# Shaping a nanobody loop against a bacterial NTF2 family protein

The target is a bacterial protein of the nuclear transport factor 2 (NTF2) family, possibly a single domain of it.

Target sequence: MAWYKSTPATTKGRGPMKLKHLLALAVLTTCAWAQNTASARAEDEAAIRKAALDYVEGWYEGNGDRMQAAVHPSLAKRIARTDAATGKTQLQELSAEQLVKYTRDGGGKKTPPAEQVKDVKILDIFQNAATVRAEMAGWVDYMHLAKVDGQWRIVNVLWATKPKK

Starting nanobody: EVQLQASGGGLVQAGGSLRLSCAASGSTSRIYARAWYRQSPGKERELVAKSEGGTTTYADSVKGRFTISNDAAKNTVDLQMNSLKPEDTAVYYCNARVKDDNEPYPLFKNVWGQGTQVTVSS

The two are predicted to dock like this:
């Protein structure tokens, strides 16, 4: 039931309105505003979680279209790697296009279903920005999402591999 | 996995020439770039020449004097060094950038040969 046309039209009837009618109108307006805020938060959480799961499940399925829907075209995915011989650390980067390509190429399908890990935790949401931790079978992705044109998309990933057993 | 062996260093007078060679062995199909670096005492290792995807790149200090070349039959990459200067004195290292097939994406790692000393006397 989505009637959002609840504007109190009480200002033209100023003479007879008693204090308890003004308090009741204020309470109803406050409750509707709080409920709309809670619903908007729940919608953002669901959309953020969906984008993260489209990334994670798209990877394991080899579904490049699902991955493409989850990420912003300007995505930067980075890992810090240290060269043991020189001690120098370099950032290695993947673009949205590369990530979609490697997904379509089936890179994630090499992980047997019994070994797949899909642990998604929303760490924080602030206005149009969010942080998510997604644990995968062999690594962790720290994601930044942004709400762009009404859609939550992954714009940054910083990742690290798990220790080899 | 991939192993590199550098050779061809030595002592040469200024104005002279040397040719360094770097042989690769092992999983060489994983190599996507070959390079020569050099290191003087107390300095960081610096790029001298790189070959990647048919493109060659040179440090400004060696342009026109040094040439990097591949020999696919021998799995070697050579550095021809002409018009040598005392400033070229360094330990020279060959390098390969290799796909790290143990990772979910095409990450790379550096593989280094042992250094070969080049000394240019004045």
């Amino acid at each position: 039931m989505a009637w959002y046309k609840s504007t109190p039209a009480t200002t033209k009837g100023r003479g007879p309105m008693k204090l308890k009618h003004l308090l009741a109108l204020a309470v109803l307006t406050t409750c509707a505003w709080a409920q709309n805020t809670a619903s908007a938060r729940a919608e953002d959480e669901a959309a953020i979680r969906k984008a993260a799961l489209d990334y994670v499940e798209g990877w394991y399925e080899g579904n490049g279209d699902r991955m493409q829907a989850a990420v912003h075209p300007s995505l930067a995915k980075r890992i810090a790697r240290t060269d043991a011989a020189t001690g120098k650390t370099q950032l290695q980067e993947l673009s949205a296009e590369q990530l979609v390509k490697y997904t379509r190429d089936g890179g994630g399908k090499k992980t047997p279903p019994a070994e797949q890990v899909k642990d998604v935790k929303i760490l924080d949401i602030f206005q149009n920005a969010a942080t998510v931790r997604a644990e995968m079978a062999g690594w962790v992705d720290y994601m930044h999402l942004a709400k762009v044109d009404g859609q939550w998309r992954i714009v940054n990933v910083l990742w690290a591999t798990k220790p080899k057993k | 996995e991939v192993q590199l062996q550098a050779s061809g260093g030595g002592l040469v007078q200024a104005g002279g020439s040397l040719r360094l060679s770097c042989a690769a062995s092992g999983s060489t199909s994983r190599i996507y770039a070959r390079a020569w670096y050099r290191q003087s005492p107390g300095k960081e290792r610096e790029l001298v020449a790189k070959s990647e995807g048919g493109t060659t790149t040179y440090a400004d200090s060696v342009k026109g004097r040094f040439t990097i070349s591949n020999d696919a039959a021998k799995n070697t990459v050579d550095l021809q060094m002409n018009s040598l200067k005392p400033e070229d004195t360094a330990v020279y290292y060959c390098n390969a950038r290799v796909k790290d097939d143990n990772e979910p994406y095409p990450l790379f790692k550096n593989v280094w040969g042992q250094g070969t000393q080049v000394t240019v006397s004045s």

The target's site combines aromatic and aliphatic residues from helices and strands, including Trp59, Leu94, Tyr102, Trp139 and Trp159, with charged ones such as Lys77, Arg81 and Lys164. The nanobody approaches mainly through its CDR3 loop, where substitutions lie unless stated otherwise. Numbering is sequential along each chain, not by an antibody scheme.

All structures and binding effects here are predicted by computer, not measured. Each design is compared with the working design, the best so far, initially the starting nanobody.

## Design 1

What happens when Asp100, salt-bridged to target Arg81, changes to Phe, and Pro106, resting on target Tyr102, changes to Thr?

Result: Predicted affinity is far lower, and the starting nanobody stays. No reliable pose emerges. Losing a charge pair or loosening the loop could each be responsible.

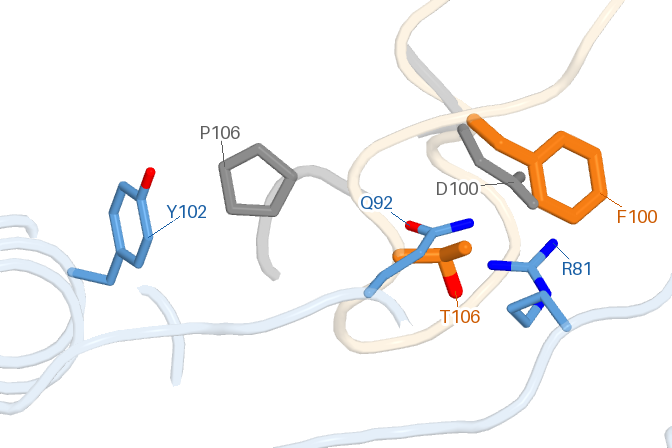
Asp100 to Phe and Pro106 to Thr, overlaid on the earlier pose near Arg81 and Tyr102, with old side chains gray, new ones orange and target residues blue. In every panel, a dashed line is a polar contact in that particular model; the discussion ignores those that don't recur across predictions.

## Design 2

Pro106 lies against target Tyr102, while Phe108 packs against target Gln92 and hydrogen-bonds to it through the backbone. How do Pro106 to Arg and Phe108 to Gln fare?

Result: The pair is predicted to strengthen binding, giving a new working design. Arg106 only grazes Tyr102, and Gln108 keeps the backbone bond. Elsewhere, the nanobody loses polar links to target Lys77, Arg81 and Lys164, so the contacts do not explain the gain.

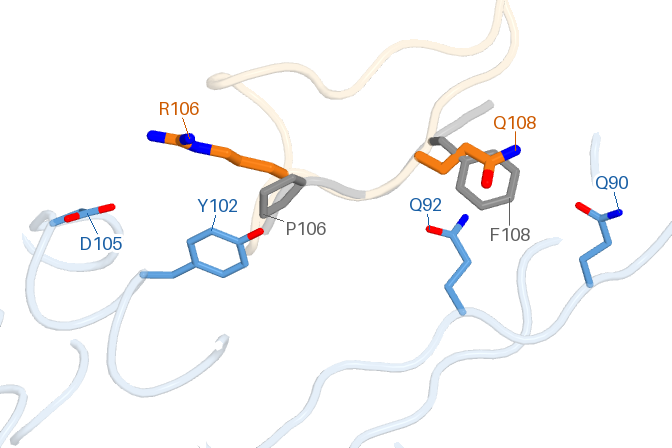
Pro106 to Arg and Phe108 to Gln beside target Gln92 and Tyr102.

## Design 3

Glu103 makes only glancing contact with target Arg81. What does Glu103 to Met do?

Result: This is expected to be a stronger binder and becomes the working design. Met103 packs against target Arg81, Trp159 and Thr161, and the Asp100 salt bridge and Tyr105's hydrogen bond to target Lys77 return. A flexible, nonpolar side chain probably covers this surface better than a charged one.

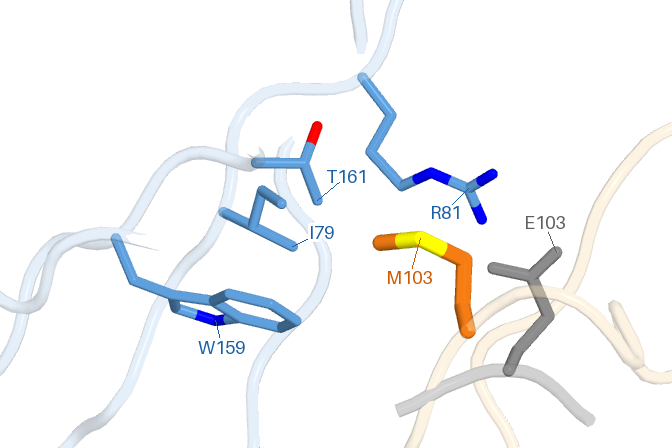
Glu103 to Met among target Ile79, Arg81, Trp159 and Thr161.

## Design 4

The nanobody's Asn102 brushes target Lys164, and Arg106 now leans on target Tyr102. What follows from Asn102 to Asp with Arg106 to Pro?

Result: Predicted affinity is higher, and both substitutions join the working design. Asp102 forms a salt bridge with Lys164, while Pro106 keeps the Tyr102 contact. The charge pair and a stiffer loop may both help, but their shares cannot be separated.

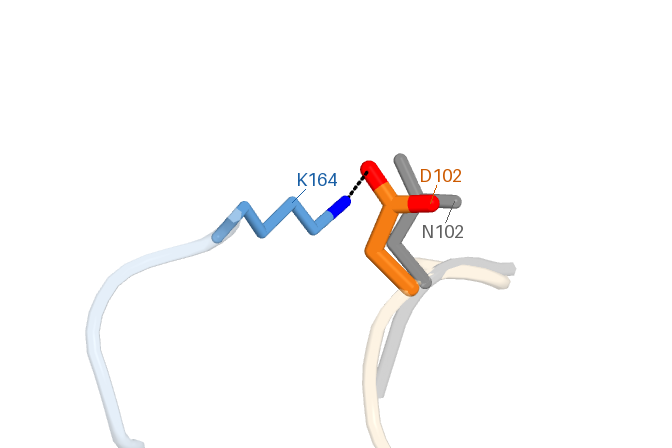
Asn102 to Asp next to target Lys164.

## Design 5

Tyr105 sits among target Trp59, Lys77, Leu94, Leu99, Tyr102 and Trp159, hydrogen-bonding to Lys77; Lys109 skims target Arg81. What about Tyr105 to Ser with Lys109 to Pro?

Result: The pair is predicted to weaken binding greatly and is dropped. No dependable pose is found. Serine would leave the pocket largely empty, though proline might also distort the loop.

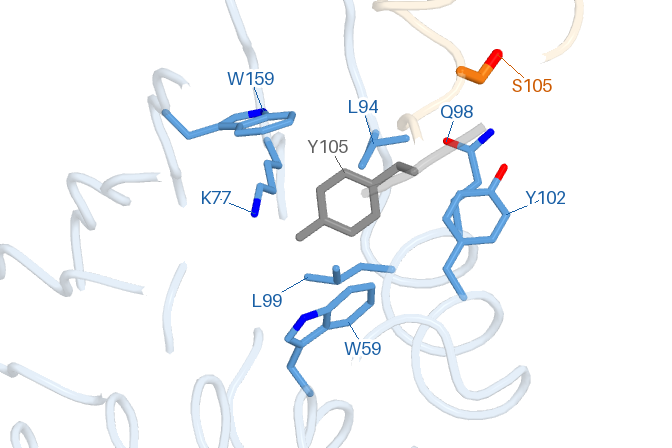
Tyr105 to Ser, overlaid on the earlier pose among target Trp59, Lys77, Leu94 and Tyr102.

## Design 6

With Tyr105 occupying that pocket beside target Lys77, what does Tyr105 to Asp do alone?

Result: A much weaker binder is expected, so tyrosine stays. The pose is uncertain. Aspartate probably fills too little space and brings a charge into mostly nonpolar surroundings.

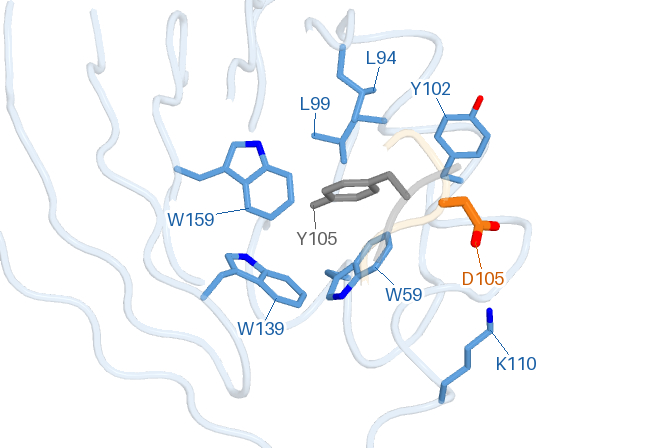
Tyr105 to Asp with target Trp59, Leu94, Tyr102 and Trp159.

## Design 7

Met103 covers target Arg81, Trp159 and Thr161. How does Met103 to Asp compare?

Result: Predicted affinity is far lower, and methionine is kept. Asp103 forms a salt bridge with Arg81, but the packing disappears, as does Asp100's bridge to the same arginine. The new charge pair seems merely to replace an existing one.

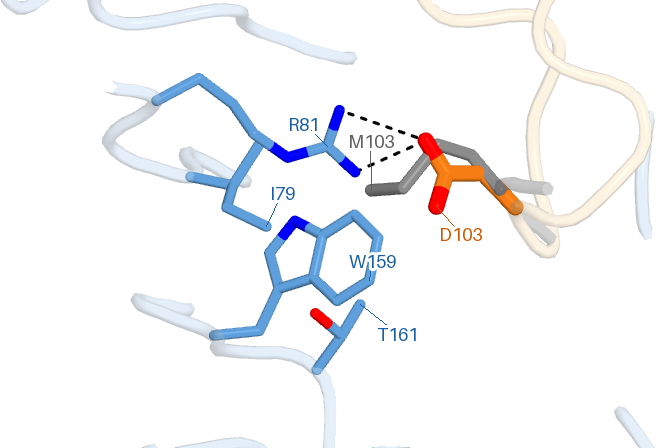
Met103 to Asp near target Arg81, Trp159 and Thr161.

## Design 8

Tyr105 offers its pocket a ring and target Lys77 a hydrogen bond. What is the effect of Tyr105 to Trp?

Result: This is predicted to weaken binding sharply and is not adopted. Trp105 keeps most contacts and reaches target Trp139, but loses Leu99 and the Lys77 hydrogen bond. Nanobody Pro104 also leaves target Trp159, suggesting that the larger ring displaces the loop.

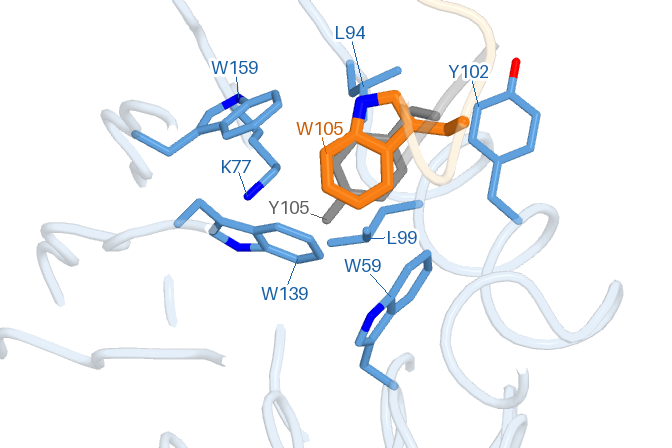
Tyr105 to Trp among target Trp59, Lys77, Leu99 and Trp139.

## Design 9

Asp102 pairs with target Lys164, and Tyr105 bonds to target Lys77 within the pocket. What if Asp102 to Glu accompanies Tyr105 to Trp?

Result: Predicted affinity is again much lower, and neither is kept. Glu102 preserves the salt bridge, while Trp105 lacks the hydrogen bond. Tryptophan alone causes a large predicted loss, so glutamate's own effect is unclear.

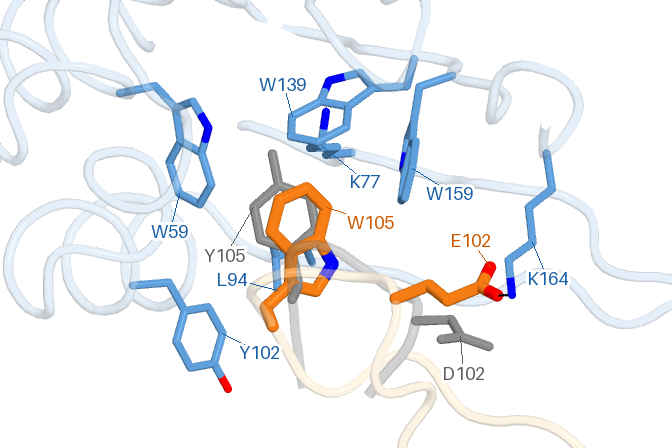
Asp102 to Glu and Tyr105 to Trp with target Trp59, Lys77 and Lys164.

## Design 10

Gln108 makes backbone hydrogen bonds to target Arg81 and Gln92. What does the reversal, Gln108 to Phe, bring?

Result: The design is expected to be a weaker binder, so glutamine remains. Phe108 retains both bonds and adds packing against Gln92, leaving the loss unexplained by contacts. A polar side chain may simply suit this polar neighborhood better.

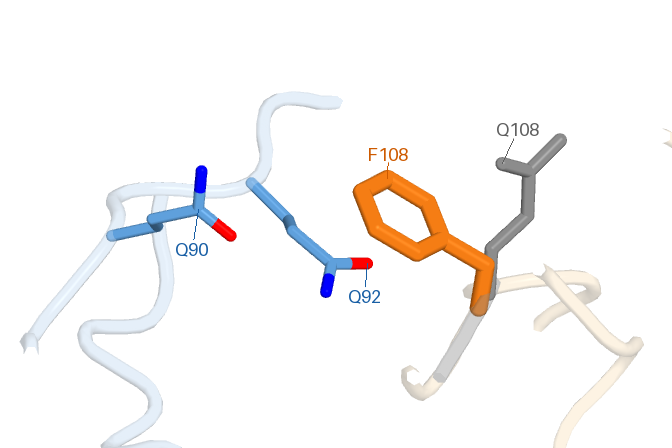
Gln108 to Phe beside target Gln90 and Gln92.

## Design 11

Arg34, in CDR1, has no lasting target contact; Met103 lies against target Arg81, Trp159 and Thr161. How do Arg34 to Met and Met103 to Glu perform?

Result: They are predicted to weaken binding and are set aside. Met34 makes no stable contact either. Glu103 abandons the packing and takes over Asp102's salt bridge to target Lys164. Design 3 points to position 103 as the likelier cause.

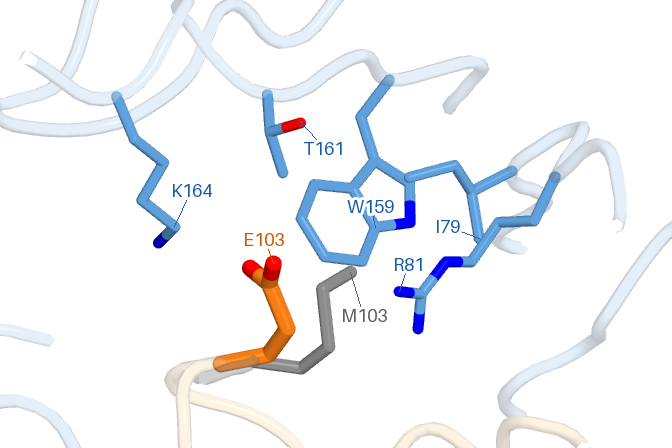
Met103 to Glu with target Arg81, Trp159, Thr161 and Lys164.

## Design 12

Pro104 nestles against target Trp139 and Trp159. What comes of Pro104 to Phe?

Result: Predicted affinity is far lower, and proline stays. Phe104 leaves both tryptophans for target Lys110, while Met103 loses Arg81 and Trp159. Proline's compact ring probably both fits the space and shapes the loop.

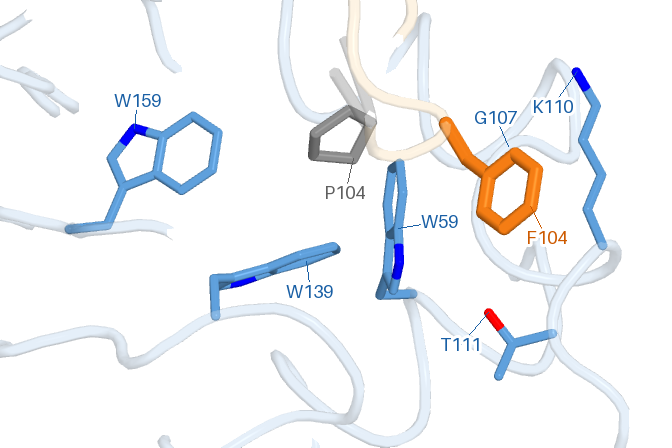
Pro104 to Phe near target Lys110, Trp139 and Trp159.

## Design 13

Pro104 meets the same tryptophans, and Leu107 touches target Gln92, Leu94 and Trp159. What about Pro104 to Leu with Leu107 to Phe?

Result: A far weaker binder is expected, and the working design stands. No trustworthy pose appears. Design 12 makes the missing proline a suspect, though this pair cannot isolate it.

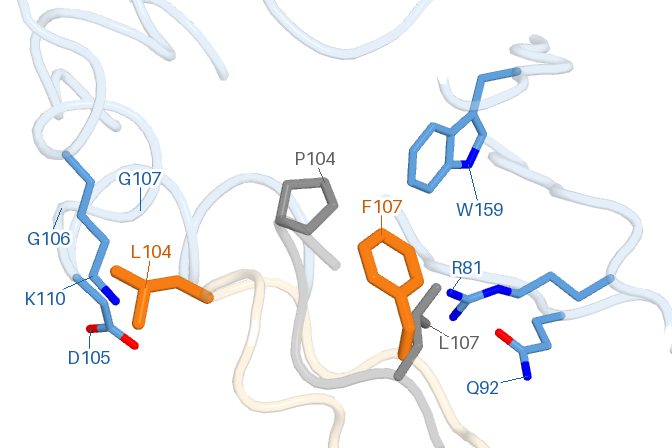
Pro104 to Leu and Leu107 to Phe with target Arg81, Gln92, Lys110 and Trp159.

## Design 14

Tyr105 lies between target aromatics, leucines and Lys77. How does Tyr105 to Arg fare?

Result: It is predicted to weaken binding severely and is discarded. The pose cannot be placed with confidence. Burying a positive charge near Lys77 is probably costly.

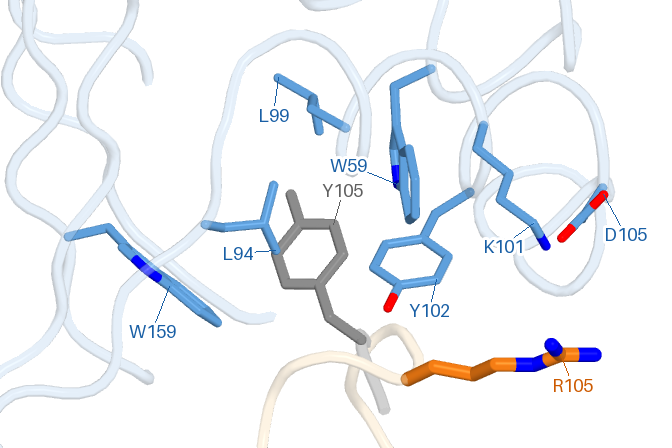
Tyr105 to Arg with target Trp59, Leu94, Tyr102 and Trp159.

## Design 15

Tyr105 spans the pocket, and Pro106 adjoins target Tyr102. What happens with Tyr105 to Val and Pro106 to Ile?

Result: Predicted affinity is much lower, so both are rejected. Ile106 still touches Tyr102, but Val105 reaches neither Lys77 nor Leu99 of the target. Nonpolar character alone seems insufficient, although losing proline may contribute.

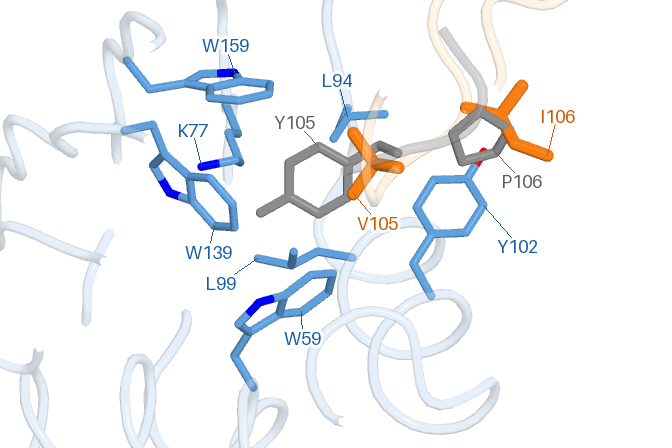
Tyr105 to Val and Pro106 to Ile among target Trp59, Lys77, Leu99 and Tyr102.

## Design 16

Leu107 rests on target Gln92, Leu94 and Trp159. What does Leu107 to Phe do by itself?

Result: Predicted affinity is about the same, and leucine is retained. Phe107 adds contact with target Ile79, while Gln108 loses its bond to Gln92, perhaps an even trade. This tolerance further implicates Pro104 to Leu in design 13.

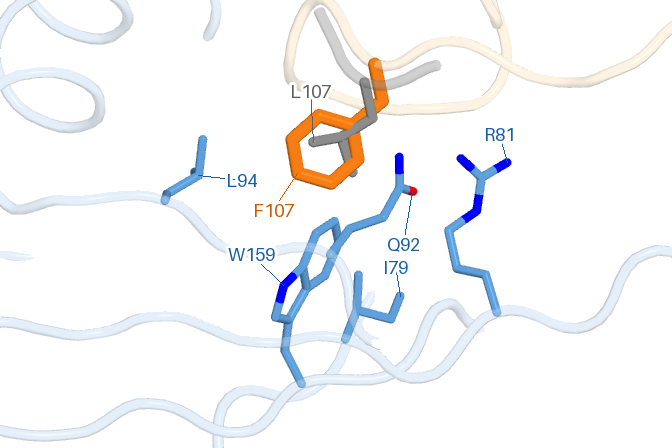
Leu107 to Phe among target Ile79, Gln92, Leu94 and Trp159.

## Design 17

Asp100 pairs with target Arg81. What follows from Asp100 to Glu?

Result: This is expected to be a much weaker binder, and aspartate stays. The salt bridge survives, but Met103 and Gln108 lose their Arg81 contacts. The extra methylene probably disturbs the arrangement around that arginine.

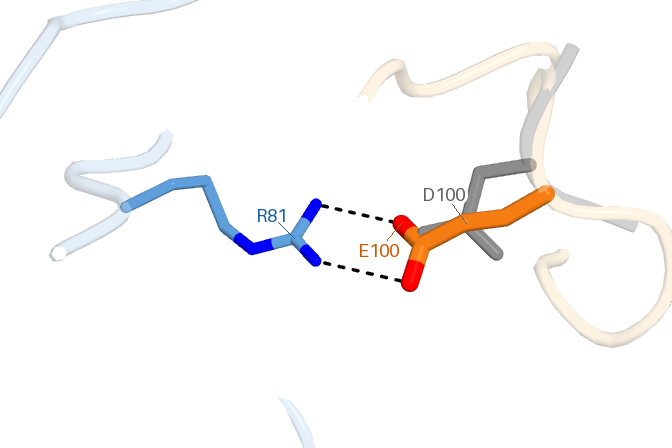
Asp100 to Glu facing target Arg81.

## What this target wants

Design 4 is the best overall, with a confidently modelled interface and far higher predicted affinity than the start. It carries Asn102 to Asp, Glu103 to Met and Phe108 to Gln.

Final nanobody: EVQLQASGGGLVQAGGSLRLSCAASGSTSRIYARAWYRQSPGKERELVAKSEGGTTTYADSVKGRFTISNDAAKNTVDLQMNSLKPEDTAVYYCNARVKDDDMPYPLQKNVWGQGTQVTVSS

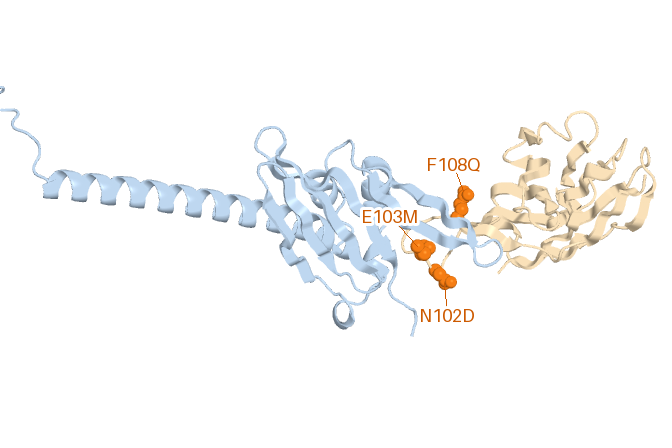
The final complex, target pale blue and nanobody pale orange, with side chains that differ from the start as orange spheres.

The predictions favor a closely fitted CDR3 core: Tyr105 filling the pocket and bonding to target Lys77, compact Pro104 against the tryptophans, and nonpolar Met103 across target Arg81, Trp159 and Thr161. Around it, they favor short, acidic Asp100 facing target Arg81, polar Gln108, and leucine or phenylalanine at 107. Asp102, facing target Lys164, and Pro106 are supported only as a pair. Framework residues Glu44, Arg45 and Trp112 also touch the target but are untested.

The predictions argue against replacing Tyr105, enlarging positions 100 or 104, or placing an acid at 103. A new salt bridge offers little when it displaces an existing one and sacrifices packing.